The target is a RinA-family phage transcriptional activator from Anaerovibrio, possibly a single domain of it: MRKPADKRIRTVEWVLYNEQVLRVAVEEERERETVDTGKDPTARTAVRHATPIKSLMVEGREILKPEKWLHMLELVHEHIPKGDMKNVLQARYKRREHYRVTCRKLCMSQSKYQNTIRRIREYAQMVAIQEGLIKIVE

The starting binder is an antibody Fv: VH: QVQLQQSGPELVRPGASVKISCKASGYTFTSYIMNWVKQRPGQGLEWIGWIFVFNGDTKYNEKFKGKATLTVDKSSSTAFMQLSSLTSEDSAVYFCATRDLSLEEYWGQGTTVTVSS VL: DIVMTQAAFSNPVTLGTSASISCRSSKSLVESPDYIMLYWYLQRPGQSPQLLIYRASKRASGVPDRFSGSGSGTDFALRISRVEAEDVGVYYCGQNLDGSWTFGTGTKLELK

Predicted structure:
């Protein structure tokens, strides 16, 4: 009998993998808002500051606070320093590279790779909690 | 409020070692890089190295390998830099620095090390 | 080794006018379009350095909008509009392209 998956971990993992898809969805929503307000004849508000997007449906998944999730990704990529952890972060989540290729390129054992992935997930989860995107559950 | 409080001034003899501390408060110490920077009197900034407190990884400026050793004590939220085999070239102000989740950067007040015969 | 080059002094400026400080790197600092690994710092007399600009053009939190960064590749500039007395100090550019930091030698902002 499997334990229930922690849904907060699944959201963090999905966002790590799907940065570009999420970014495009946010950009498209902003364009829709601009087009709608661009039909407004008043010159005073030709460019409106958009309010934060509350949620988006992205590939059948509801993403709450999608702009804050993109900010979480920015923080993860900014704060993880260059080295093995950064190299694995970029290989797995930006390039979606198969682990065997990454292990060969980095001269890294599969167990070290898996431990590095676990560390990346833990770090991203910590950042998401600190940003108020997920809550600590008992 | 984020604060980095460094240990006080050090007057040391050539050939000795010194250990400088940087105590962090007001943020999650384990989430960030701690950088160390040297500044000799009237001169610019020289990066020594960093430690990623999250996992203990370090990187050093090649010039400081064998001179500086970076460590942390997570339980006291304190970063340390040890300088060994001191010479007059090591007389400087040494800073610790980190960045929080708001991408604000915080610097310690500096620790003056004077190497004197 | 990435060398960061700055002039030691800016052209002297009058309070309330603008200043520009240049920085050149020996290698392109562009990691990707959103990641230009160039940073600007101010060190006021007797103080620790303060981050002004990260990733070439992004203003750090709490930094006034009269500070702006520009440039890409190897040539960068920090612009200060409406210079104030508290802007006096030494400005450093720094790079972190490969995980190592190097700083320029600093440019002192002078007032007339």
């Amino acid at each position: 009998m499997r334990k229930p998956a922690d849904k907060r971990i699944r959201t963090v993992e999905w966002v790590l993998y799907n940065e570009q898809v999420l970014r495009v969805a946010v950009e498209e929503e902003r364009e829709r808002e601009t087009v709608d307000t661009g039909k407004d004849p008043t010159a005073r508000t030709a460019v409106r500051h958009a309010t934060p997007i509350k949620s988006l449906m992205v590939e059948g998944r509801e993403i709450l606070k999608p702009e804050k999730w993109l900010h979480m990704l920015e923080l993860v990529h900014e704060h993880i320093p260059k080295g093995d952890m950064k190299n694995v972060l970029q290989a797995r989540y930006k390039r979606r590279e198969h682990y065997r290729v990454t292990c060969r390129k980095l001269c890294m054992s599969q167990s070290k790779y898996q431990n590095t992935i676990r560390r990346i997930r833990e770090y991203a989860q910590m950042v998401a909690i600190q940003e108020g995107l997920i809550k600590i559950v008992e | 409020q984020v604060q980095l409080q460094q240990s006080g001034p050090e007057l040391v003899r050539p050939g000795a070692s010194v250990k400088i501390s940087c105590k962090a408060s007001g943020y999650t110490f384990t989430s960030y890089i701690m950088n160390w920077v040297k500044q000799r009197p009237g001169q610019g900034l020289e990066w020594i190295g960093w430690i990623f407190v999250f996992n203990g990884d370090t990187k050093y400026n090649e010039k400081f390998k064998g001179k500086a050793t970076l460590t942390v004590d997570k339980s006291s939220s304190t970063a340390f830099m040890q300088l060994s085999s001191l010479t007059s070239e090591d007389s400087a102000v040494y800073f610790c620095a980190t960045r929080d989740l708001s991408l604000e950067e915080y610097w310690g007040q500096g620790t003056t090390v004077t190497v004197s015969s | 080794d990435i060398v960061m080059t700055q002039a030691a002094f800016s052209n002297p400026v009058t309070l309330g006018t603008s200043a520009s400080i240049s920085c050149r790197s020996s290698k392109s600092l562009v990691e990707s379009p959103d990641y230009i690994m160039l940073y600007w710092y101010l060190q006021r007399p007797g103080q620790s350095p303060q981050l002004l600009i990260y990733r070439a053009s992004k203003r750090a939190s709490g930094v006034p909008d009269r500070f702006s960064g520009s440039g890409s590749g190897t040539d960068f500039a920090l612009r200060i509009s409406r210079v104030e007395a508290e802007d006096v100090g030494v400005y450093y550019c720094g790079q972190n392209l490969d995980g190592s930091w190097t700083f320029g030698t600093g440019t002192k902002l002078e007032l007339k």

Binder residues are labelled heavy or light and numbered sequentially along each chain; unlabelled residues are the target's. All structures and outcomes here are computed predictions, not measurements.

The site spans a helical stretch with L75, E78 and H79, a loop of I80, P81 and K82, the nearby M85, and a helical surface from R119 to E131. At the start, the heavy chain supplies the hydrophobic packing, while the light chain makes polar contacts with E74 and K82. Each mutant is made from, and compared with, the best design so far.

## Mutant 1: heavy F52W

Heavy F52, in CDR-H2, rests against P81, M85 and Y123. Due to its replacement by tryptophan, the predicted interaction is undermined, so phenylalanine stays.

The indole keeps those partners and adds I80, but heavy F54 loses M85 and heavy Y32 loses its hydrogen bond to Q130. The larger ring may displace its neighbours.

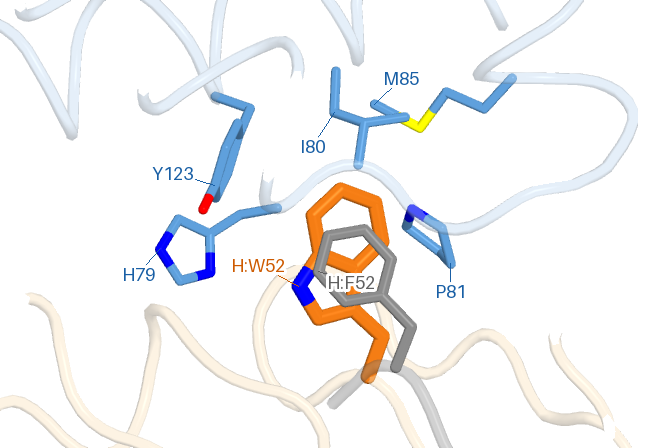
Heavy F52W near P81, M85 and Y123, with the old side chain gray, the new one orange and target residues blue. Only one of the repeated predictions is pictured each time, with dashes for its possible hydrogen bonds; the text follows the consensus of the predictions, so the two can differ.

## Mutant 2: light G99V

Light G99, in CDR-L3, only grazes K82. Here's my read on putting valine there: probably a loss in predicted affinity, so the edit is dropped.

Valine does pack against K82, but heavy F54 loses M85 and R119. Added bulk may shift the binder at the expense of packing elsewhere.

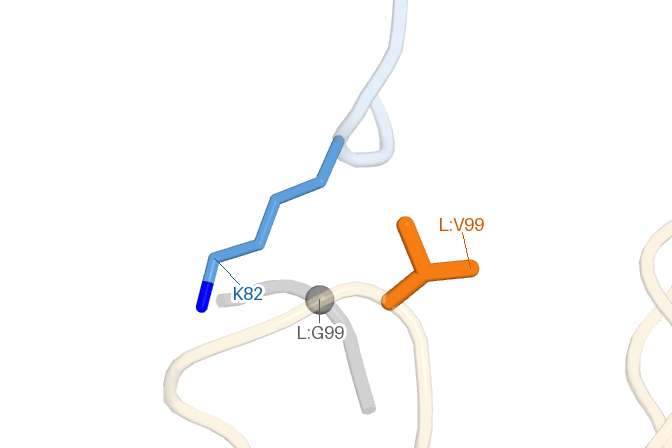
Light G99V beside target K82.

## Mutant 3: light Y35R

Light Y35, in CDR-L1, makes marginal contact with H77 and K94, and becomes arginine. Predicted verdict: gain. The edit is carried forward.

Arginine forms a salt bridge with E78. Pairing a long, positive side chain with this carboxylate apparently outweighs the contacts that heavy Y32 and heavy L101 lose with Q130.

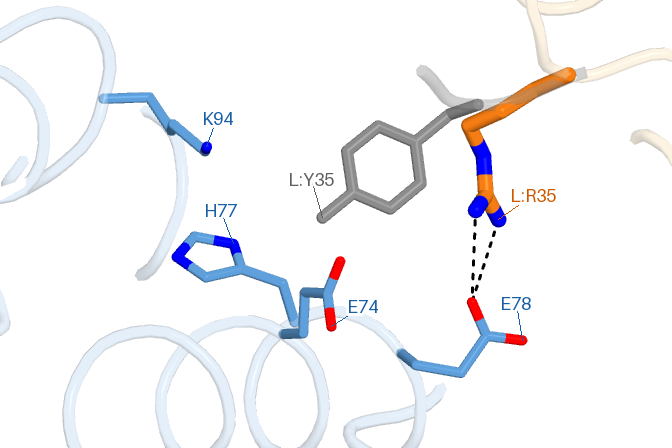
Light Y35R among target E74, H77, E78 and K94.

## Mutant 4: heavy T28S

Heavy T28, in CDR-H1, leans on Q130. With serine in its place, the modelled interaction is essentially undisturbed, and threonine stays.

Serine hydrogen-bonds to Q130, while heavy D100 loses its backbone bond to H79 and heavy L103 leaves E78. These changes may roughly cancel.

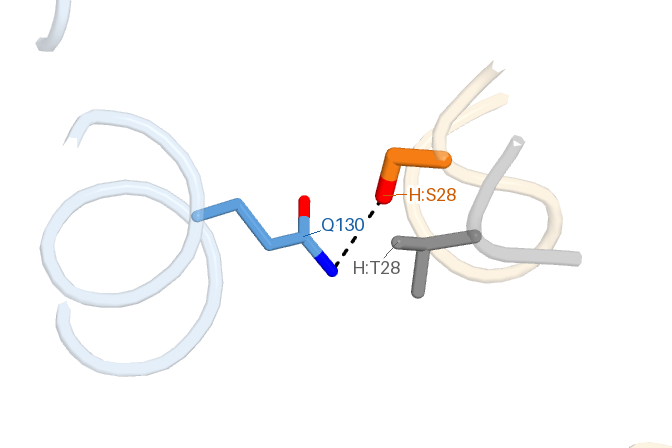
Heavy T28S beside target Q130.

## Mutant 5: heavy L101F

Heavy L101, in CDR-H3, currently touches L75 and E131. My read on changing it to phenylalanine: probably a gain in predicted affinity. This becomes the best design so far.

The ring meets L75, H79, V127 and Q130, although heavy Y32 and heavy D100 lose contacts with H79. A broad aromatic face probably fills the space between the helices better than leucine.

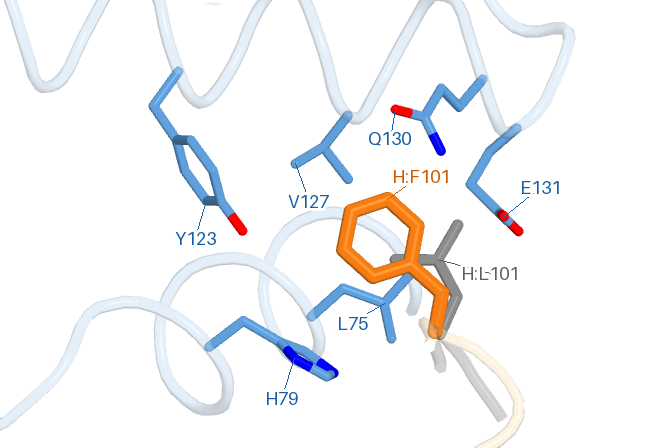
Heavy L101F among target L75, H79, V127, Q130 and E131.

## Mutant 6: heavy F52I

Heavy F52, now against I80, P81, M85 and Y123, becomes isoleucine. Predicted verdict: a large loss, and the edit is discarded.

No reliable binding arrangement emerges, so there are no new contacts to interpret. A branched side chain may be a poor substitute for a flat ring, however hydrophobic it is.

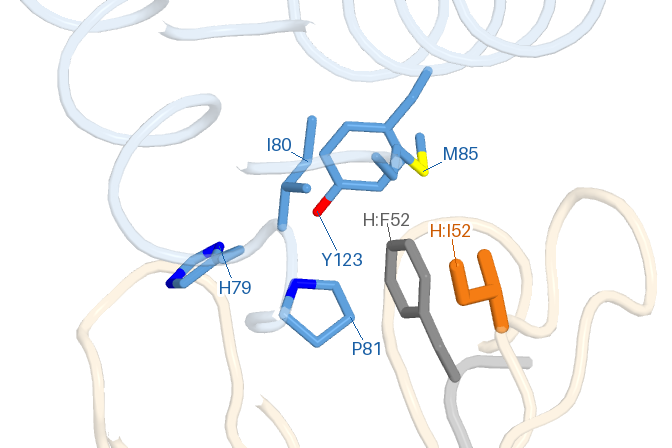
Heavy F52I with target I80, P81, M85 and Y123.

## Mutant 7: heavy S31I/F52L

Heavy S31, in CDR-H1, makes a backbone hydrogen bond to Y123 and also bonds to Q130; heavy F52 spans I80, P81, M85 and Y123. Due to the paired edits, the predicted interaction is severely undermined. Neither is kept.

Heavy I31 retains the backbone bond and packs against M126 and Q130, but heavy L52 reaches only P81, and heavy T28 loses Q130. The missing ring is a likely cause, though the edits are not separated.

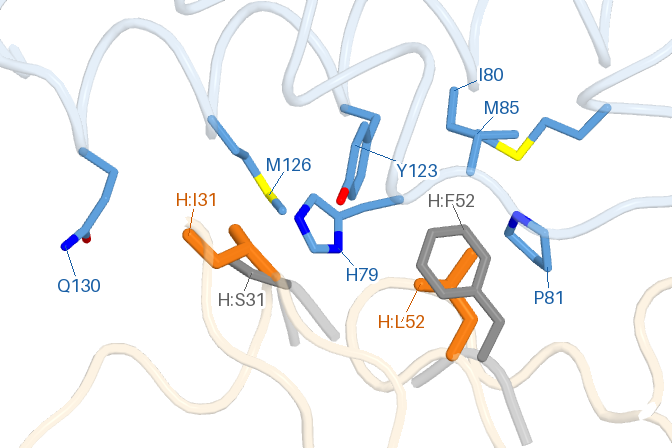
Heavy S31I/F52L with target P81, M85, Y123, M126 and Q130.

## Mutant 8: heavy T30E/F52V

Heavy T30, in CDR-H1, just brushes M126, while heavy F52 sits in its patch around P81 and Y123. My read on glutamate and valine at these positions: probably a large loss in predicted affinity. Both are dropped.

The binder cannot be placed with confidence. Given the earlier edits at heavy 52, valine is the natural suspect, but this pair alone cannot assign blame.

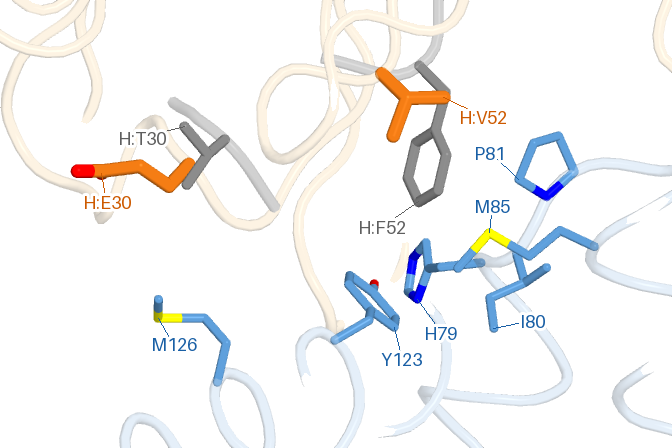
Heavy T30E/F52V with target I80, P81, M85, Y123 and M126.

## Mutant 9: light D98A

Light D98, in CDR-L3, hardly reaches K82, and becomes alanine. Predicted verdict: neutral, so aspartate stays.

Alanine is equally peripheral, suggesting that the carboxylate contributes little. Elsewhere, R119 gains a backbone hydrogen bond from heavy F54 but also a like-charged neighbour, heavy K74.

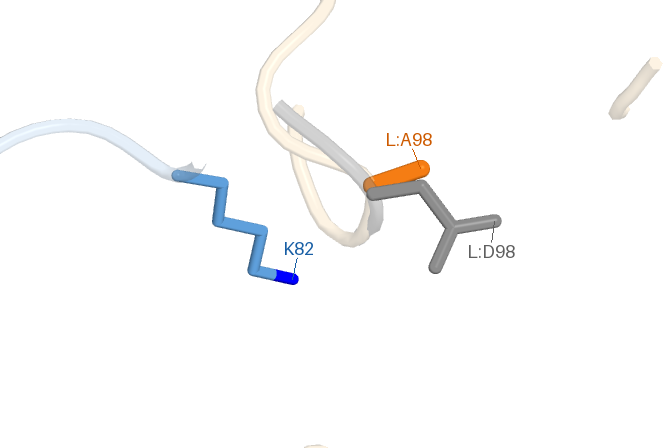
Light D98A beside target K82.

## Mutant 10: heavy T30E/Y32H

Heavy T30 skims M126, and heavy Y32, also in CDR-H1, hydrogen-bonds to Q130 in the best design so far. Due to these edits together, the predicted interaction is reinforced, and both are carried forward.

Heavy E30 packs against M126, while heavy H32 gives up the Q130 bond and only grazes H79. Glutamate's longer side chain may help by reaching the methionine, but neither edit can be credited alone.

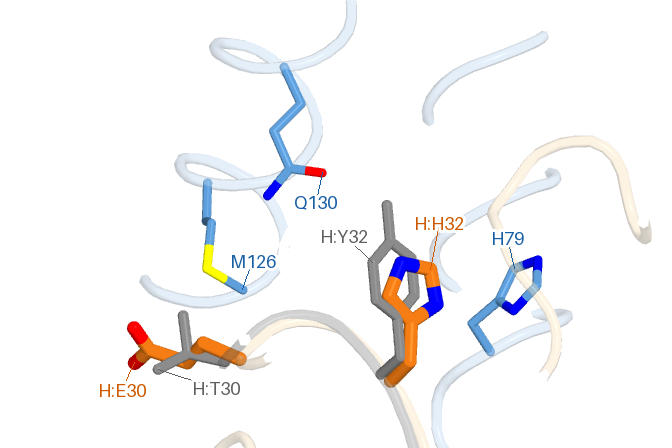
Heavy T30E/Y32H with target H79, M126 and Q130.

## Mutant 11: heavy F101Y

Heavy F101 lies against L75, H79 and V127. My read on adding a hydroxyl to make tyrosine: probably no real difference in predicted affinity. Phenylalanine stays.

Tyrosine preserves the packing and adds a hydrogen bond to Q130. That bond may only repay the cost of taking the hydroxyl out of water.

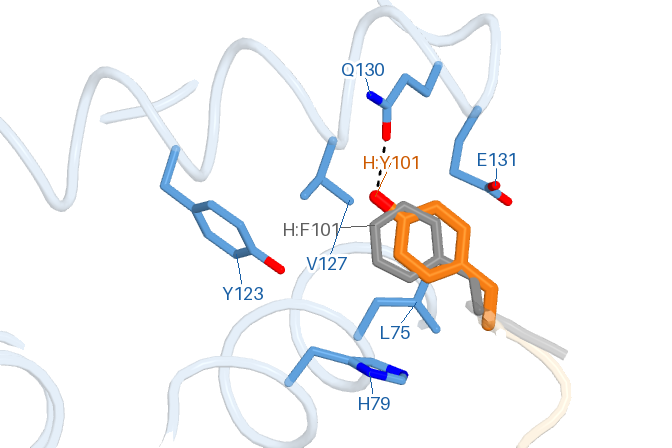
Heavy F101Y among target L75, H79, V127 and Q130.

## Mutant 12: heavy F101L

Heavy F101, with the same partners, reverts to leucine. Predicted verdict: loss, so the ring is retained.

Leucine touches L75, H79 and Q130 and makes a backbone hydrogen bond to H79, but misses V127. Both aromatic residues reach V127 in this background, supporting the idea that a ring fills this space better.

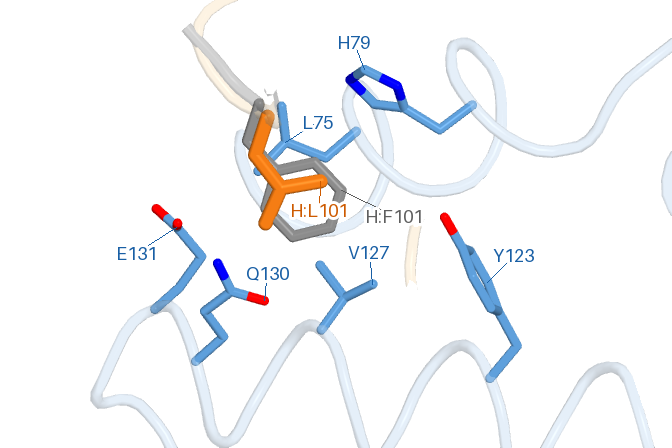
Heavy F101L among target L75, H79, V127 and Q130.

## Mutant 13: heavy S31G

Heavy S31 bonds to Y123 and Q130, and glycine removes its side chain. The modelled interaction is essentially undisturbed by this edit, which is not adopted.

The backbone bond to Y123 survives and the Q130 bond goes, so the serine hydroxyl appears dispensable.

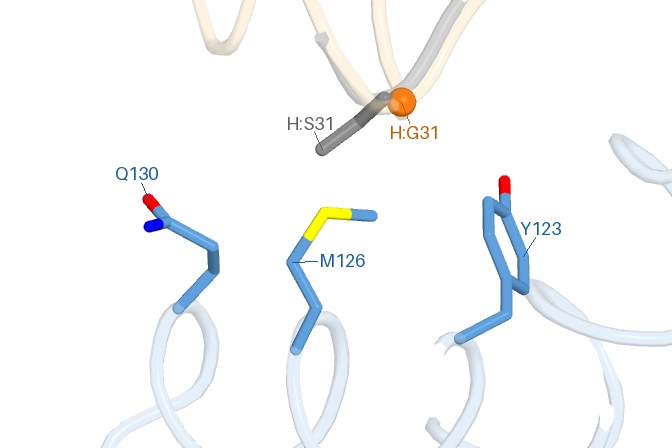
Heavy S31G with target Y123, M126 and Q130.

## Mutant 14: heavy F52N

Heavy F52 still contacts I80, P81, M85 and Y123. My read on asparagine here: probably a large loss in predicted affinity. The edit is rejected.

The prediction settles on no dependable arrangement. A small polar amide presumably cannot cover this largely nonpolar patch.

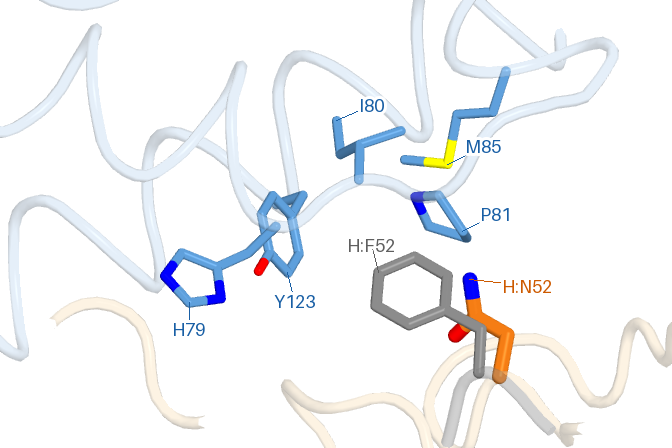
Heavy F52N, laid onto the earlier design's pose, with target I80, P81, M85 and Y123.

## Mutant 15: heavy F54I/N55F

In CDR-H2, heavy F54 covers M85, R119, E122, Y123 and M126 and makes a backbone bond to R119; heavy N55 scarcely meets M85 and R119. They become isoleucine and phenylalanine. Predicted verdict: neutral, and neither is kept.

Heavy I54 holds only Y123 and M126, but heavy F55 takes up M85, R119, E122 and Y123, and heavy D57 gains a salt bridge with R119. The new ring seems to compensate for the old one.

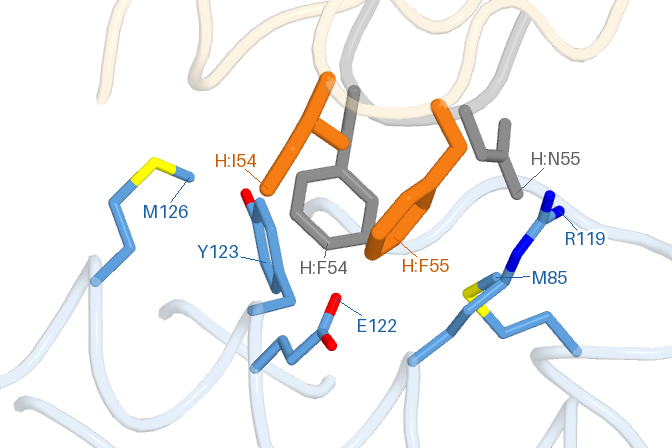
Heavy F54I/N55F with target M85, R119, E122, Y123 and M126.

## Mutant 16: heavy F54H/L103V

Heavy F54 covers that same broad surface, and heavy L103, in CDR-H3, rests on E78. Due to their change to histidine and valine, the predicted interaction is severely undermined. Both edits are dropped.

Heavy H54 keeps only Y123 and M126, and heavy V103 has no consistent target contact. The salt bridge from heavy D57 to R119 appears again, but now no neighbouring ring fills in. Lost packing at either position, or both, could be responsible.

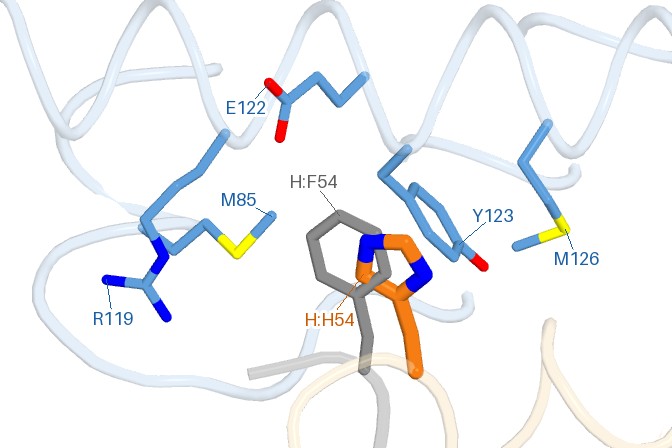
Heavy F54H with target M85, R119, E122, Y123 and M126.

## Mutant 17: heavy F52Q

Glutamine replaces the heavy F52 ring that meets I80, P81, M85 and Y123. My read: probably a large loss in predicted affinity, so phenylalanine remains.

Glutamine touches only P81, and heavy F54 loses M85. Heavy D57 again pairs with R119, which apparently cannot make up for the missing nonpolar contact.

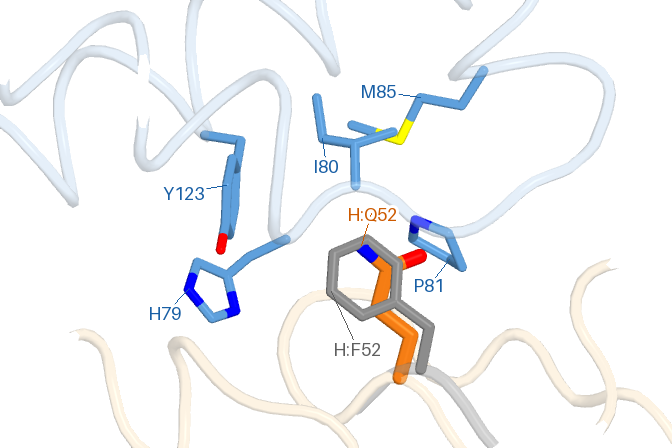
Heavy F52Q with target I80, P81, M85 and Y123.

## The final design and what the target wants

The best design overall is mutant 10, carrying light Y35R and heavy T30E/Y32H/L101F: VH: QVQLQQSGPELVRPGASVKISCKASGYTFESHIMNWVKQRPGQGLEWIGWIFVFNGDTKYNEKFKGKATLTVDKSSSTAFMQLSSLTSEDSAVYFCATRDFSLEEYWGQGTTVTVSS VL: DIVMTQAAFSNPVTLGTSASISCRSSKSLVESPDRIMLYWYLQRPGQSPQLLIYRASKRASGVPDRFSGSGSGTDFALRISRVEAEDVGVYYCGQNLDGSWTFGTGTKLELK

It is predicted to bind far better than the starting design, and its interface is modelled with confidence.

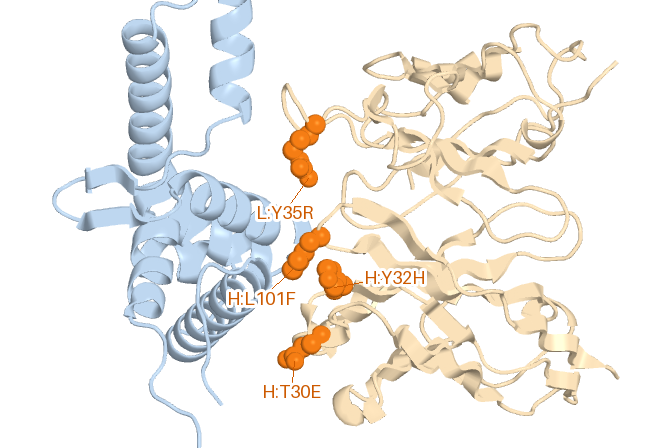
The whole final complex, with the target pale blue, the binder pale orange and side chains that differ from the start as orange spheres.

The predictions favor an aromatic core on the heavy chain. Heavy 52 prefers phenylalanine against I80, P81, M85 and Y123. Heavy 101 takes phenylalanine or tyrosine against L75, H79 and V127. The surface around M85, R119 and E122 appears to want another ring, supplied by heavy F54 or, alongside heavy I54, by heavy F55.

Around this core, the predictions favor complementary charge, most clearly arginine at light 35 facing E78. The final model also pairs light R55 with E78 and light E31 with K82, though neither position is tested. Heavy E30 and heavy H32 are favored as a pair, while heavy 28, heavy 31 and light 98 tolerate smaller side chains.

The predictions argue against tryptophan at heavy 52, leucine at heavy 101, valine at light 99, and shrinking heavy 54 and heavy 103 together. Above all, they disfavor aliphatic or polar replacements at heavy 52: every mutant carrying one is predicted to bind far less well.